Q: The target is an esterase from Acinetobacter, possibly one domain of it.
Target sequence: MSKNILFIHGFASVGQGLKSLQLQQMFDGQVLAPDLVHRPLQDVQTLSQLVAQHQIKTVIGSSLGGFYALLLALKYPINLILINPALQSPVTLQKYIGTVQRSDGQTFEWSEQQIAELSILLQNILLENLQKLDKSSVLVLLATRDEVLDYRIAAQLLQGANILLDEKADHRFADLQPYASLLQQWHQRP
Starting minibinder sequence: MKKEEEEEAEEMTSEIVSIIKELFKKAAEGDGPPDDFADLLSPEDRERFKKLLEKLRKYLKKKR

Computed backbone of the complex, before any changes:
């Protein structure tokens, strides 16, 4: 069985959760949903290896996972789906420096080193590579009630992509069912 | 010593984050994405940003 869809979860979440369960049902179990270790340079290397090993066609990224998904789309010819992407993650995640608890209860250390690594990755996106993105291959779901991120920043940065605003969702964007057909059609694109 | 290197890295990271915050603020005020996001920074800030990131890459290499 080939798992050709990669789901990348957000900060302090886990791969196997509510969103990935819905995606597995939408895509007949074809979703690979690894856990991030929250070491940004290491996570990017691991995710890149998964893209190559599994011949990933579509990457779906939520929040911080959206930041990583965008990086992968600049390197690999994939269909990209972004859900409330955290595109200025070094800024928004600086306040979590310290011991952080994952949604499954495990803990990890988040430090200035991780912020520095995110900053280096962001520089590659913004200053060197964003113009190379084929925005016609990018679907973006943004919650206008996002209480964590200002959705207008992602809308501005990704102008030209396929952006849908959801006026009822929040940052978590917990219910993907209204978009099931669209997500399936996006994965089927050539 | 180790304390001095960590303090310098923290200061560089804080300064980098501040520049990133200003960059995104300016991007949110514009009409669509610029052709080059670096154009939203003054020449001084652009040069400072590049120098800070280069120093930070070297520090991270030392720390692994």
């Amino acid at each position: 069985m080939s798992k050709n869809i990669l789901f990348i979860h957000g900060f302090a979440s886990v791969g196997q959760g509510l969103k990935s369960l819905q995606l597995q049902q939408m895509f007949d179990g074809q979703v690979l949903a690894p856990d991030l270790v929250h070491r940004p340079l290491q996570d990017v290397q691991t995710l890149s290896q998964l893209v190559a090993q599994h011949q990933i066609k579509t990457v779906i990224g939520s929040s911080l996972g959206g930041f990583y998904a965008l990086l992968l789309a600049l390197k690999y010819p994939i269909n990209l789906i972004l859900i409330n992407p955290a595109l200025q993650s070094p800024v928004t995640l600086q306040k979590y420096i310290g011991t952080v608890q994952r949604s499954d209860g495990q803990t990890f250390e988040w430090s200035e080193q991780q912020i520095a690594e995110l900053s280096i990755l962001l520089q590659n996106i913004l200053l060197e590579n964003l113009q190379k993105l084929d925005k016609s291959s990018v679907l973006v779901l943004l919650a206008t009630r996002d209480e964590v991120l200002d959705y207008r920043i992602a809308a501005q940065l990704l102008q030209g992509a396929n952006i849908l605003l959801d006026e009822k969702a929040d940052h978590r964007f917990a219910d993907l069912q209204p978009y099931a057909s669209l997500l399936q059609q996006w994965h089927q694109r050539p | 010593m180790k304390k001095e290197e960590e303090e310098e890295a923290e200061e560089m990271t804080s300064e980098i984050v501040s520049i990133i915050k200003e960059l995104f603020k300016k991007a949110a005020e514009g009409d669509g994405p610029p052709d080059d996001f670096a154009d939203l920074l003054s020449p001084e800030d652009r040069e400072r940003f590049k120098k800070l990131l280069e120093k930070l890459r070297k520090y991270l290499k030392k720390k692994r």
Nothing here has been measured at the bench: the structures and the outcomes are all computed. The first round takes binder F37, in the loop between the two helices, where it packs against L126, L130 and L157 of the target. The edit is F37P. How does it fare?

A: It comes out behind in the prediction, so the starting design remains the incumbent. P37 still reaches target L130 and L157 but loses L126, and the backbone hydrogen bond from binder A27 to target Q156 disappears too. A likely reason is that proline offers these greasy residues less surface than phenylalanine's aromatic ring.

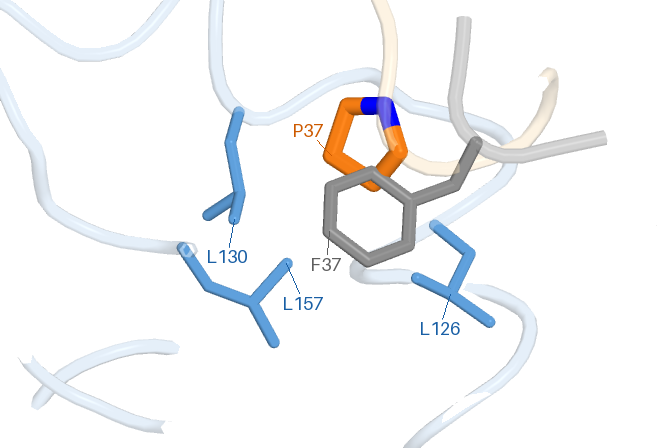
Close-up of F37P, with the old side chain in gray, the new one in orange and the target's L126, L130 and L157 in blue. Throughout, dashed lines are the polar contacts of just the one model drawn; a bond that most other predictions lack is treated as absent in the text.

Q: The next round makes two edits, D36S/R57K. Binder D36 is a loop residue lightly touching target L127 and Q131. R57, on helix 2, lies against target I120 and hydrogen-bonds to Q123. What happens?

A: The pair is a better predicted binder and becomes the incumbent. K57 keeps its contact with target I120 but gives up the hydrogen bond to Q123, while S36 retains only a light touch on L127. Those contacts don't explain the gain, and the two edits can't be separated.

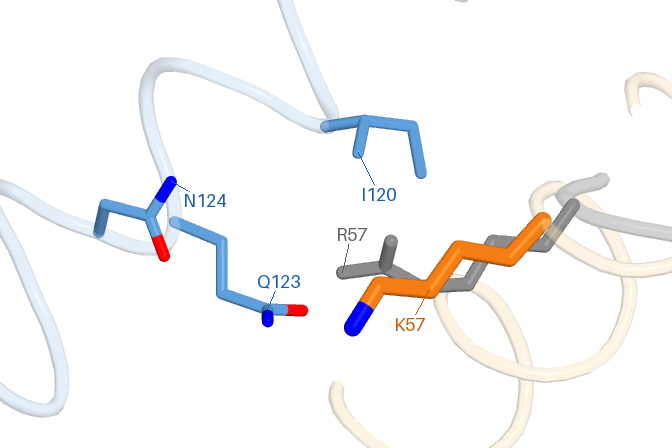
Close-up of R57K beside the target's I120, Q123 and N124.

Q: Now F24 on helix 1 of the binder, which sits among target L87, Q88, L122, L126 and I153. The edit is F24N. Does a polar side chain work there?

A: Not in this prediction: it comes out behind, and the incumbent stays. N24 gains a hydrogen bond to target Q88 and still packs against I153, but contact with L87, L122 and L126 is gone. Probably one polar bond doesn't repay the lost hydrophobic contact.

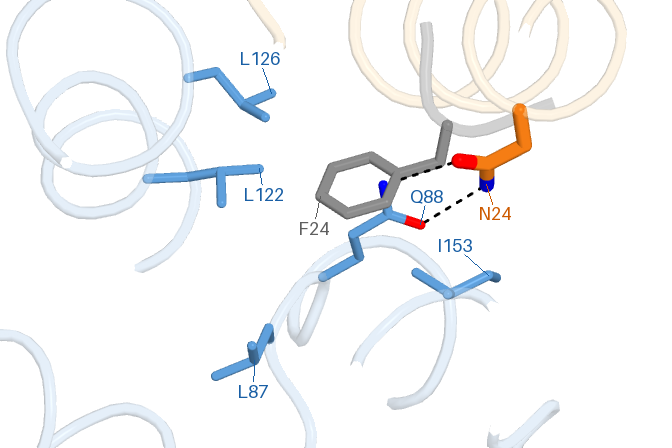
Close-up of F24N among the target's L87, Q88, L122, L126 and I153.

Q: The same position is tried with a small side chain that is part polar, part greasy: F24T. Is that any gentler?

A: No, F24T falls far behind in the prediction, and the incumbent is unchanged. T24 only grazes target Q88 and I153, where F24 had five partners. Threonine is probably too small to fill the space the ring occupied.

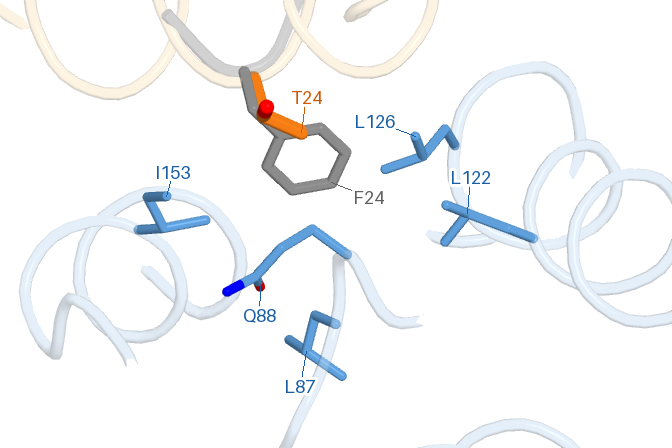
Close-up of F24T, with the target's L87, Q88, L122, L126 and I153.

Q: The next round pairs A27H with A38S. Binder A27, near the end of helix 1, lightly touches target Q156; A38, in the loop, lightly touches L126 and L127. What do the two do together?

A: Together they make a much poorer predicted binder, so neither is kept. H27 actually packs more fully against target Q156, while S38 keeps only a faint contact with L127. The listed contacts don't account for so large a drop, and this round can't say which edit is responsible.

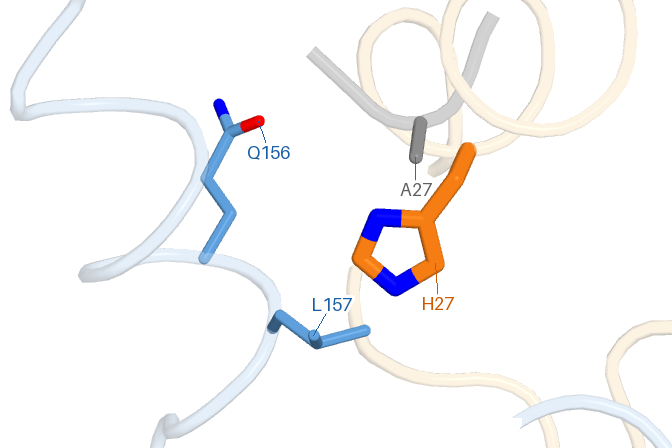
Close-up of A27H near the target's Q156 and L157.

Q: Then T13V/D35R. Binder T13, on helix 1, packs against target I115 and A116, while D35 in the loop has no steady partner. Does this pair change the ranking?

A: It does: the pair comes out ahead in the prediction and is carried forward as the new incumbent. V13 packs on target E112 and I115, and R35 lightly touches Q131. Elsewhere, F24 loses L126 and I153, so the contacts are not all gains. Valine's nonpolar side chain may suit I115 better than threonine's, but D35R could equally have contributed.

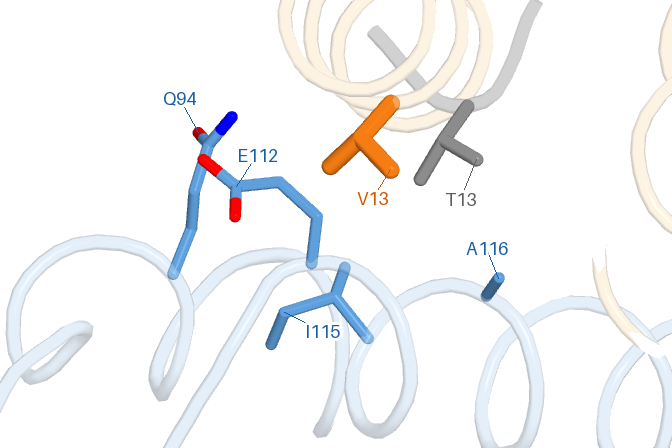
Close-up of T13V facing the target's Q94, E112, I115 and A116.

Q: Binder E10, on helix 1, sits close to target E112, one negative charge beside another. The next round makes E10K together with P33L, a loop edit where P33 packs on target L157. Does reversing that charge help?

A: Any help doesn't show, because the double edit is a poorer predicted binder and the incumbent holds. K10 still packs on target E112, now with opposite charge. L33 moves its contact from L157 to Q159, while the backbone hydrogen bond from binder G32 to Q159 is lost, as is Y59's contact with Q113. Whether E10K helps or hurts by itself stays open.

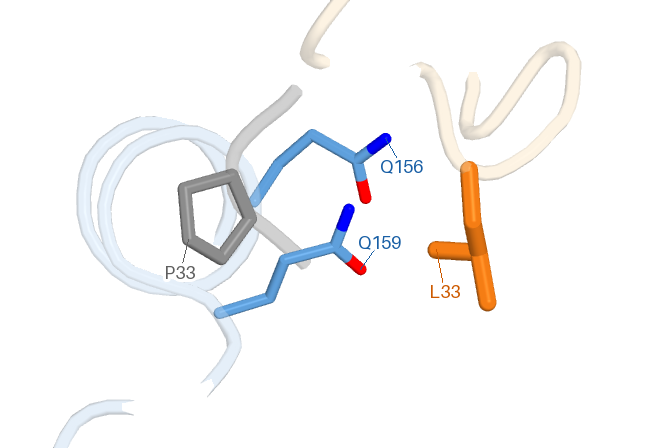
Close-up of P33L near the target's Q156 and Q159, with the old binder laid onto the new pose.

Q: Next comes P34S/L60V. Binder P34 is a loop residue brushing target L157; L60, on helix 2, packs against Q113, A116, E117 and I120. How much does trimming L60 matter?

A: Very little here: the pair comes out level with the incumbent in the prediction and isn't adopted. V60 keeps target A116 and E117 but lets go of Q113 and I120, and S34 has no steady contact. Valine is shorter yet still hydrophobic, which may be why the change is tolerated.

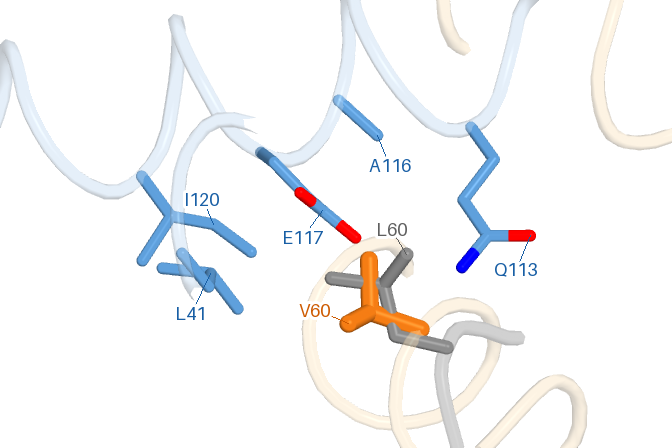
Close-up of L60V by the target's L41, Q113, A116, E117 and I120.

Q: Now two hydrophobic residues change to charged ones at once: I20R/L60E. Binder I20, on helix 1, packs on target P90, V91, S119 and L122; L60 has the contacts just described. What is the result?

A: The double edit falls far behind in the prediction, and the incumbent stays. The model finds no reliable placement for this variant, so its new contacts can't be read. Putting charge where two greasy side chains met the target is a plausible cause, though the round doesn't divide the blame.

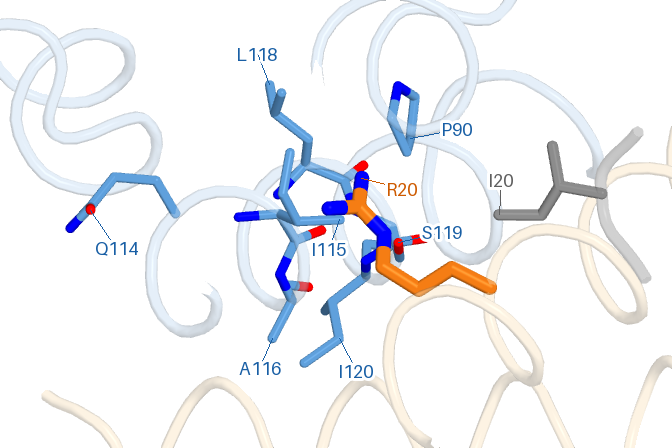
Close-up of I20R, laid onto the earlier design's pose, with target residues including P90, I115, S119 and I120.

Q: Back to F37 in the binder's loop, which in the incumbent packs on target L127 and L130. The edit is F37I, hydrophobic but not aromatic. Is that enough?

A: Apparently not, since F37I comes out behind in the prediction and the incumbent keeps its phenylalanine. I37 packs on target L126 but loses L127 and L130. As with proline, the likely cost is the ring's broad hydrophobic surface.

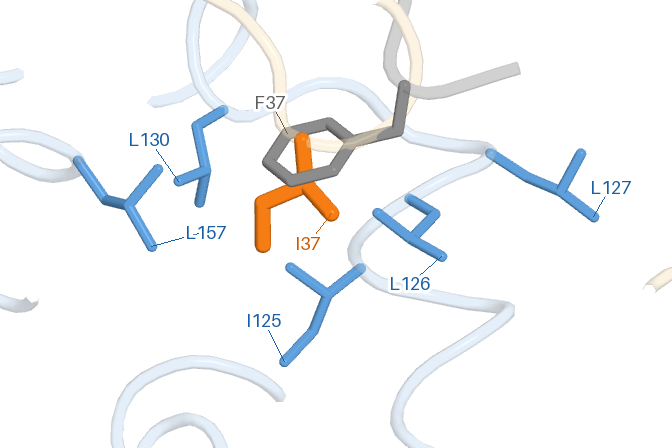
Close-up of F37I beside the target's I125, L126, L127, L130 and L157.

Q: I20R returns, this time with E29K. Binder E29, on helix 1, has no steady contact with the target. Does arginine find a partner now?

A: It finds one, yet the pair is again a far poorer predicted binder and is dropped. R20 hydrogen-bonds to the backbone of target S119 and packs on S119 and L122, but P90 and V91 are lost. K29 touches nothing steadily. The likeliest reading is that a charged side chain poorly replaces isoleucine against this greasy patch, although E29K came along too.

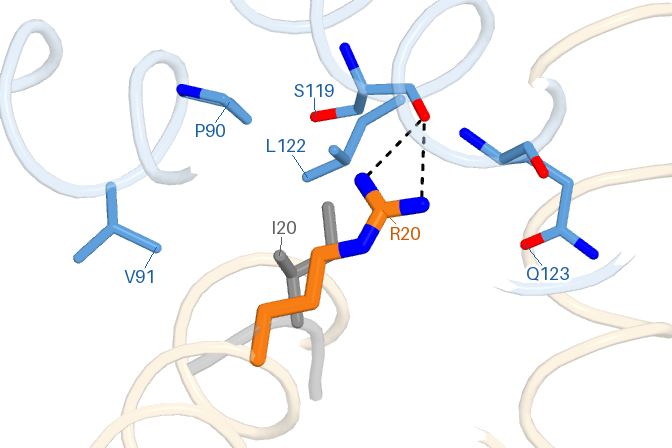
Close-up of I20R with the target's P90, V91, S119, L122 and Q123.

Q: A single edit follows at binder A38, the loop residue, which has no steady target contact in the incumbent: A38L. Does a larger hydrophobic side chain do anything?

A: It comes out ahead in the prediction, and A38L joins the incumbent. L38 lightly touches target L127. Leucine beside leucine is a sensible match, but so faint a contact explains the gain only in part at best.

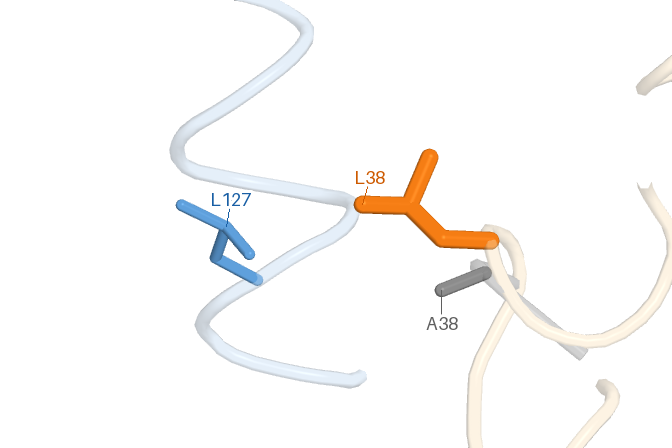
Close-up of A38L next to the target's L127.

Q: F24 is tested once more, now by cutting it back to a methyl group: F24A. In the incumbent it packs on target L87, Q88, L122, I153 and L157. How costly is that?

A: Very costly: F24A is a far poorer predicted binder, so F24 stays. A24 barely reaches target Q88 and I153. Binder A27 picks up L157 and L53 picks up S119, but these evidently don't make up for the lost bulk.

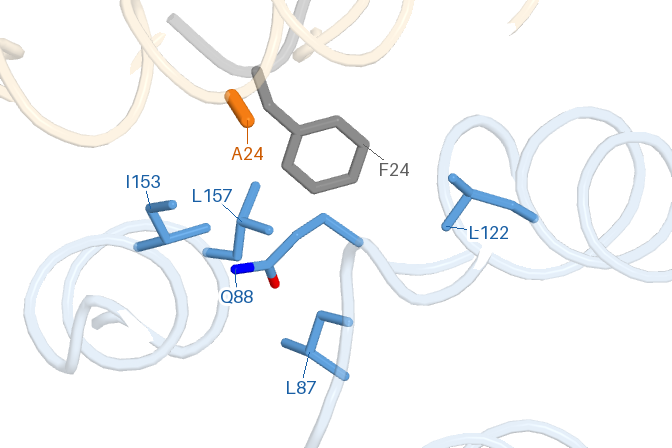
Close-up of F24A among the target's L87, Q88, L122, I153 and L157.

Q: The next round joins K21E to F24N. Binder K21, on helix 1, packs against target V91, next to the area F24 covers. What comes of the pair?

A: It drops far behind the incumbent in the prediction and is rejected. No trustworthy pose emerges, so the new contacts are unknown. Losing F24's hydrophobic ring probably matters, as in the earlier rounds, but K21E's share can't be told from this pair.

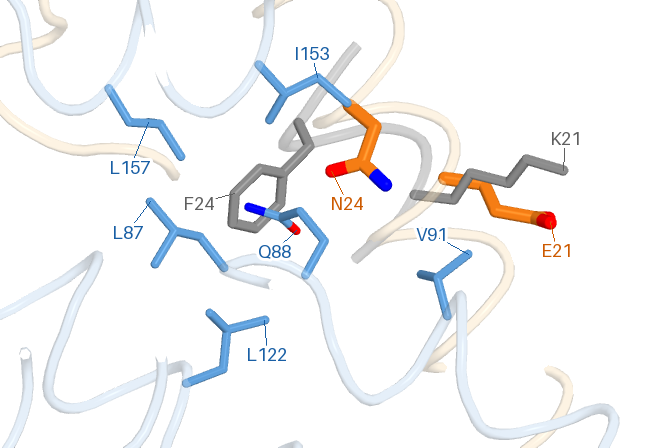
Close-up of F24N and K21E with the target's L87, Q88, V91, L122, I153 and L157.

Q: K21E is then paired with A28L instead. Binder A28, late in helix 1, only brushes target I153 and Q156. Does this combination behave differently?

A: Yes, it ranks about even with the incumbent in the prediction, and the incumbent is kept. E21 still packs on target V91, and L28 packs on R152 and I153. The added contact brings no visible gain; one edit could also be masking the other.

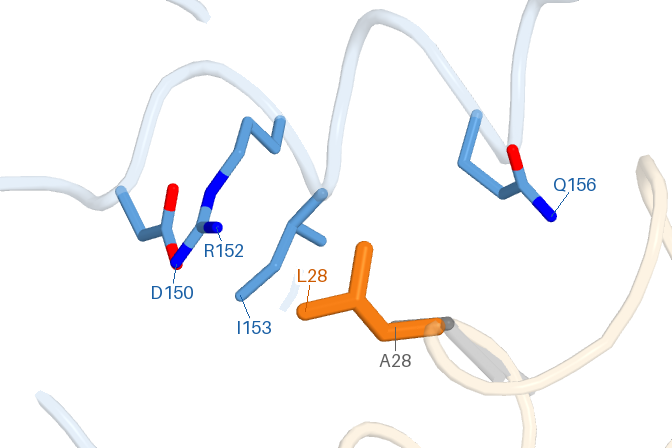
Close-up of A28L near the target's D150, R152, I153 and Q156.

Q: Which design stands at the end?

A: The best is the incumbent carrying D36S, R57K, T13V, D35R and A38L. It is a far better predicted binder than the starting design, and its modelled interface is confident.
Final design sequence: MKKEEEEEAEEMVSEIVSIIKELFKKAAEGDGPPRSFLDLLSPEDRERFKKLLEKLKKYLKKKR

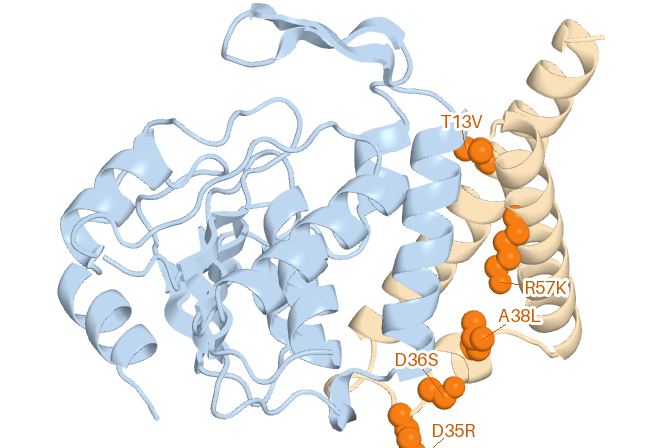
The whole final complex, with the target in pale blue, the binder in pale orange and the side chains that differ from the start as orange spheres.

Q: So what does this target want from a binder?

A: The predictions favor a hydrophobic core on helix 1. F24 is the clearest case: asparagine, threonine and alanine all do worse there, so it calls for a large aromatic side chain against target L87, L122 and I153. I20 should probably stay greasy against P90, V91 and L122; arginine fails twice, though never alone. In the loop, F37 is favored over both proline and isoleucine beside the target's leucines, and leucine at position 38 helps.

On helix 2, L60 seems to tolerate valine, while glutamate there was tried only alongside I20R, in a variant that did far worse. Lysine at 57 and valine at 13 belong to winning pairs, so their separate worth is unproven. K21E is tolerated beside A28L, and the E10 charge question remains unsettled.

What to avoid, then, is shrinking F24 or making it polar, and most likely placing a charge at I20. A new hydrogen bond is no guarantee either: N24 and R20 each gain one, and both variants still rank lower.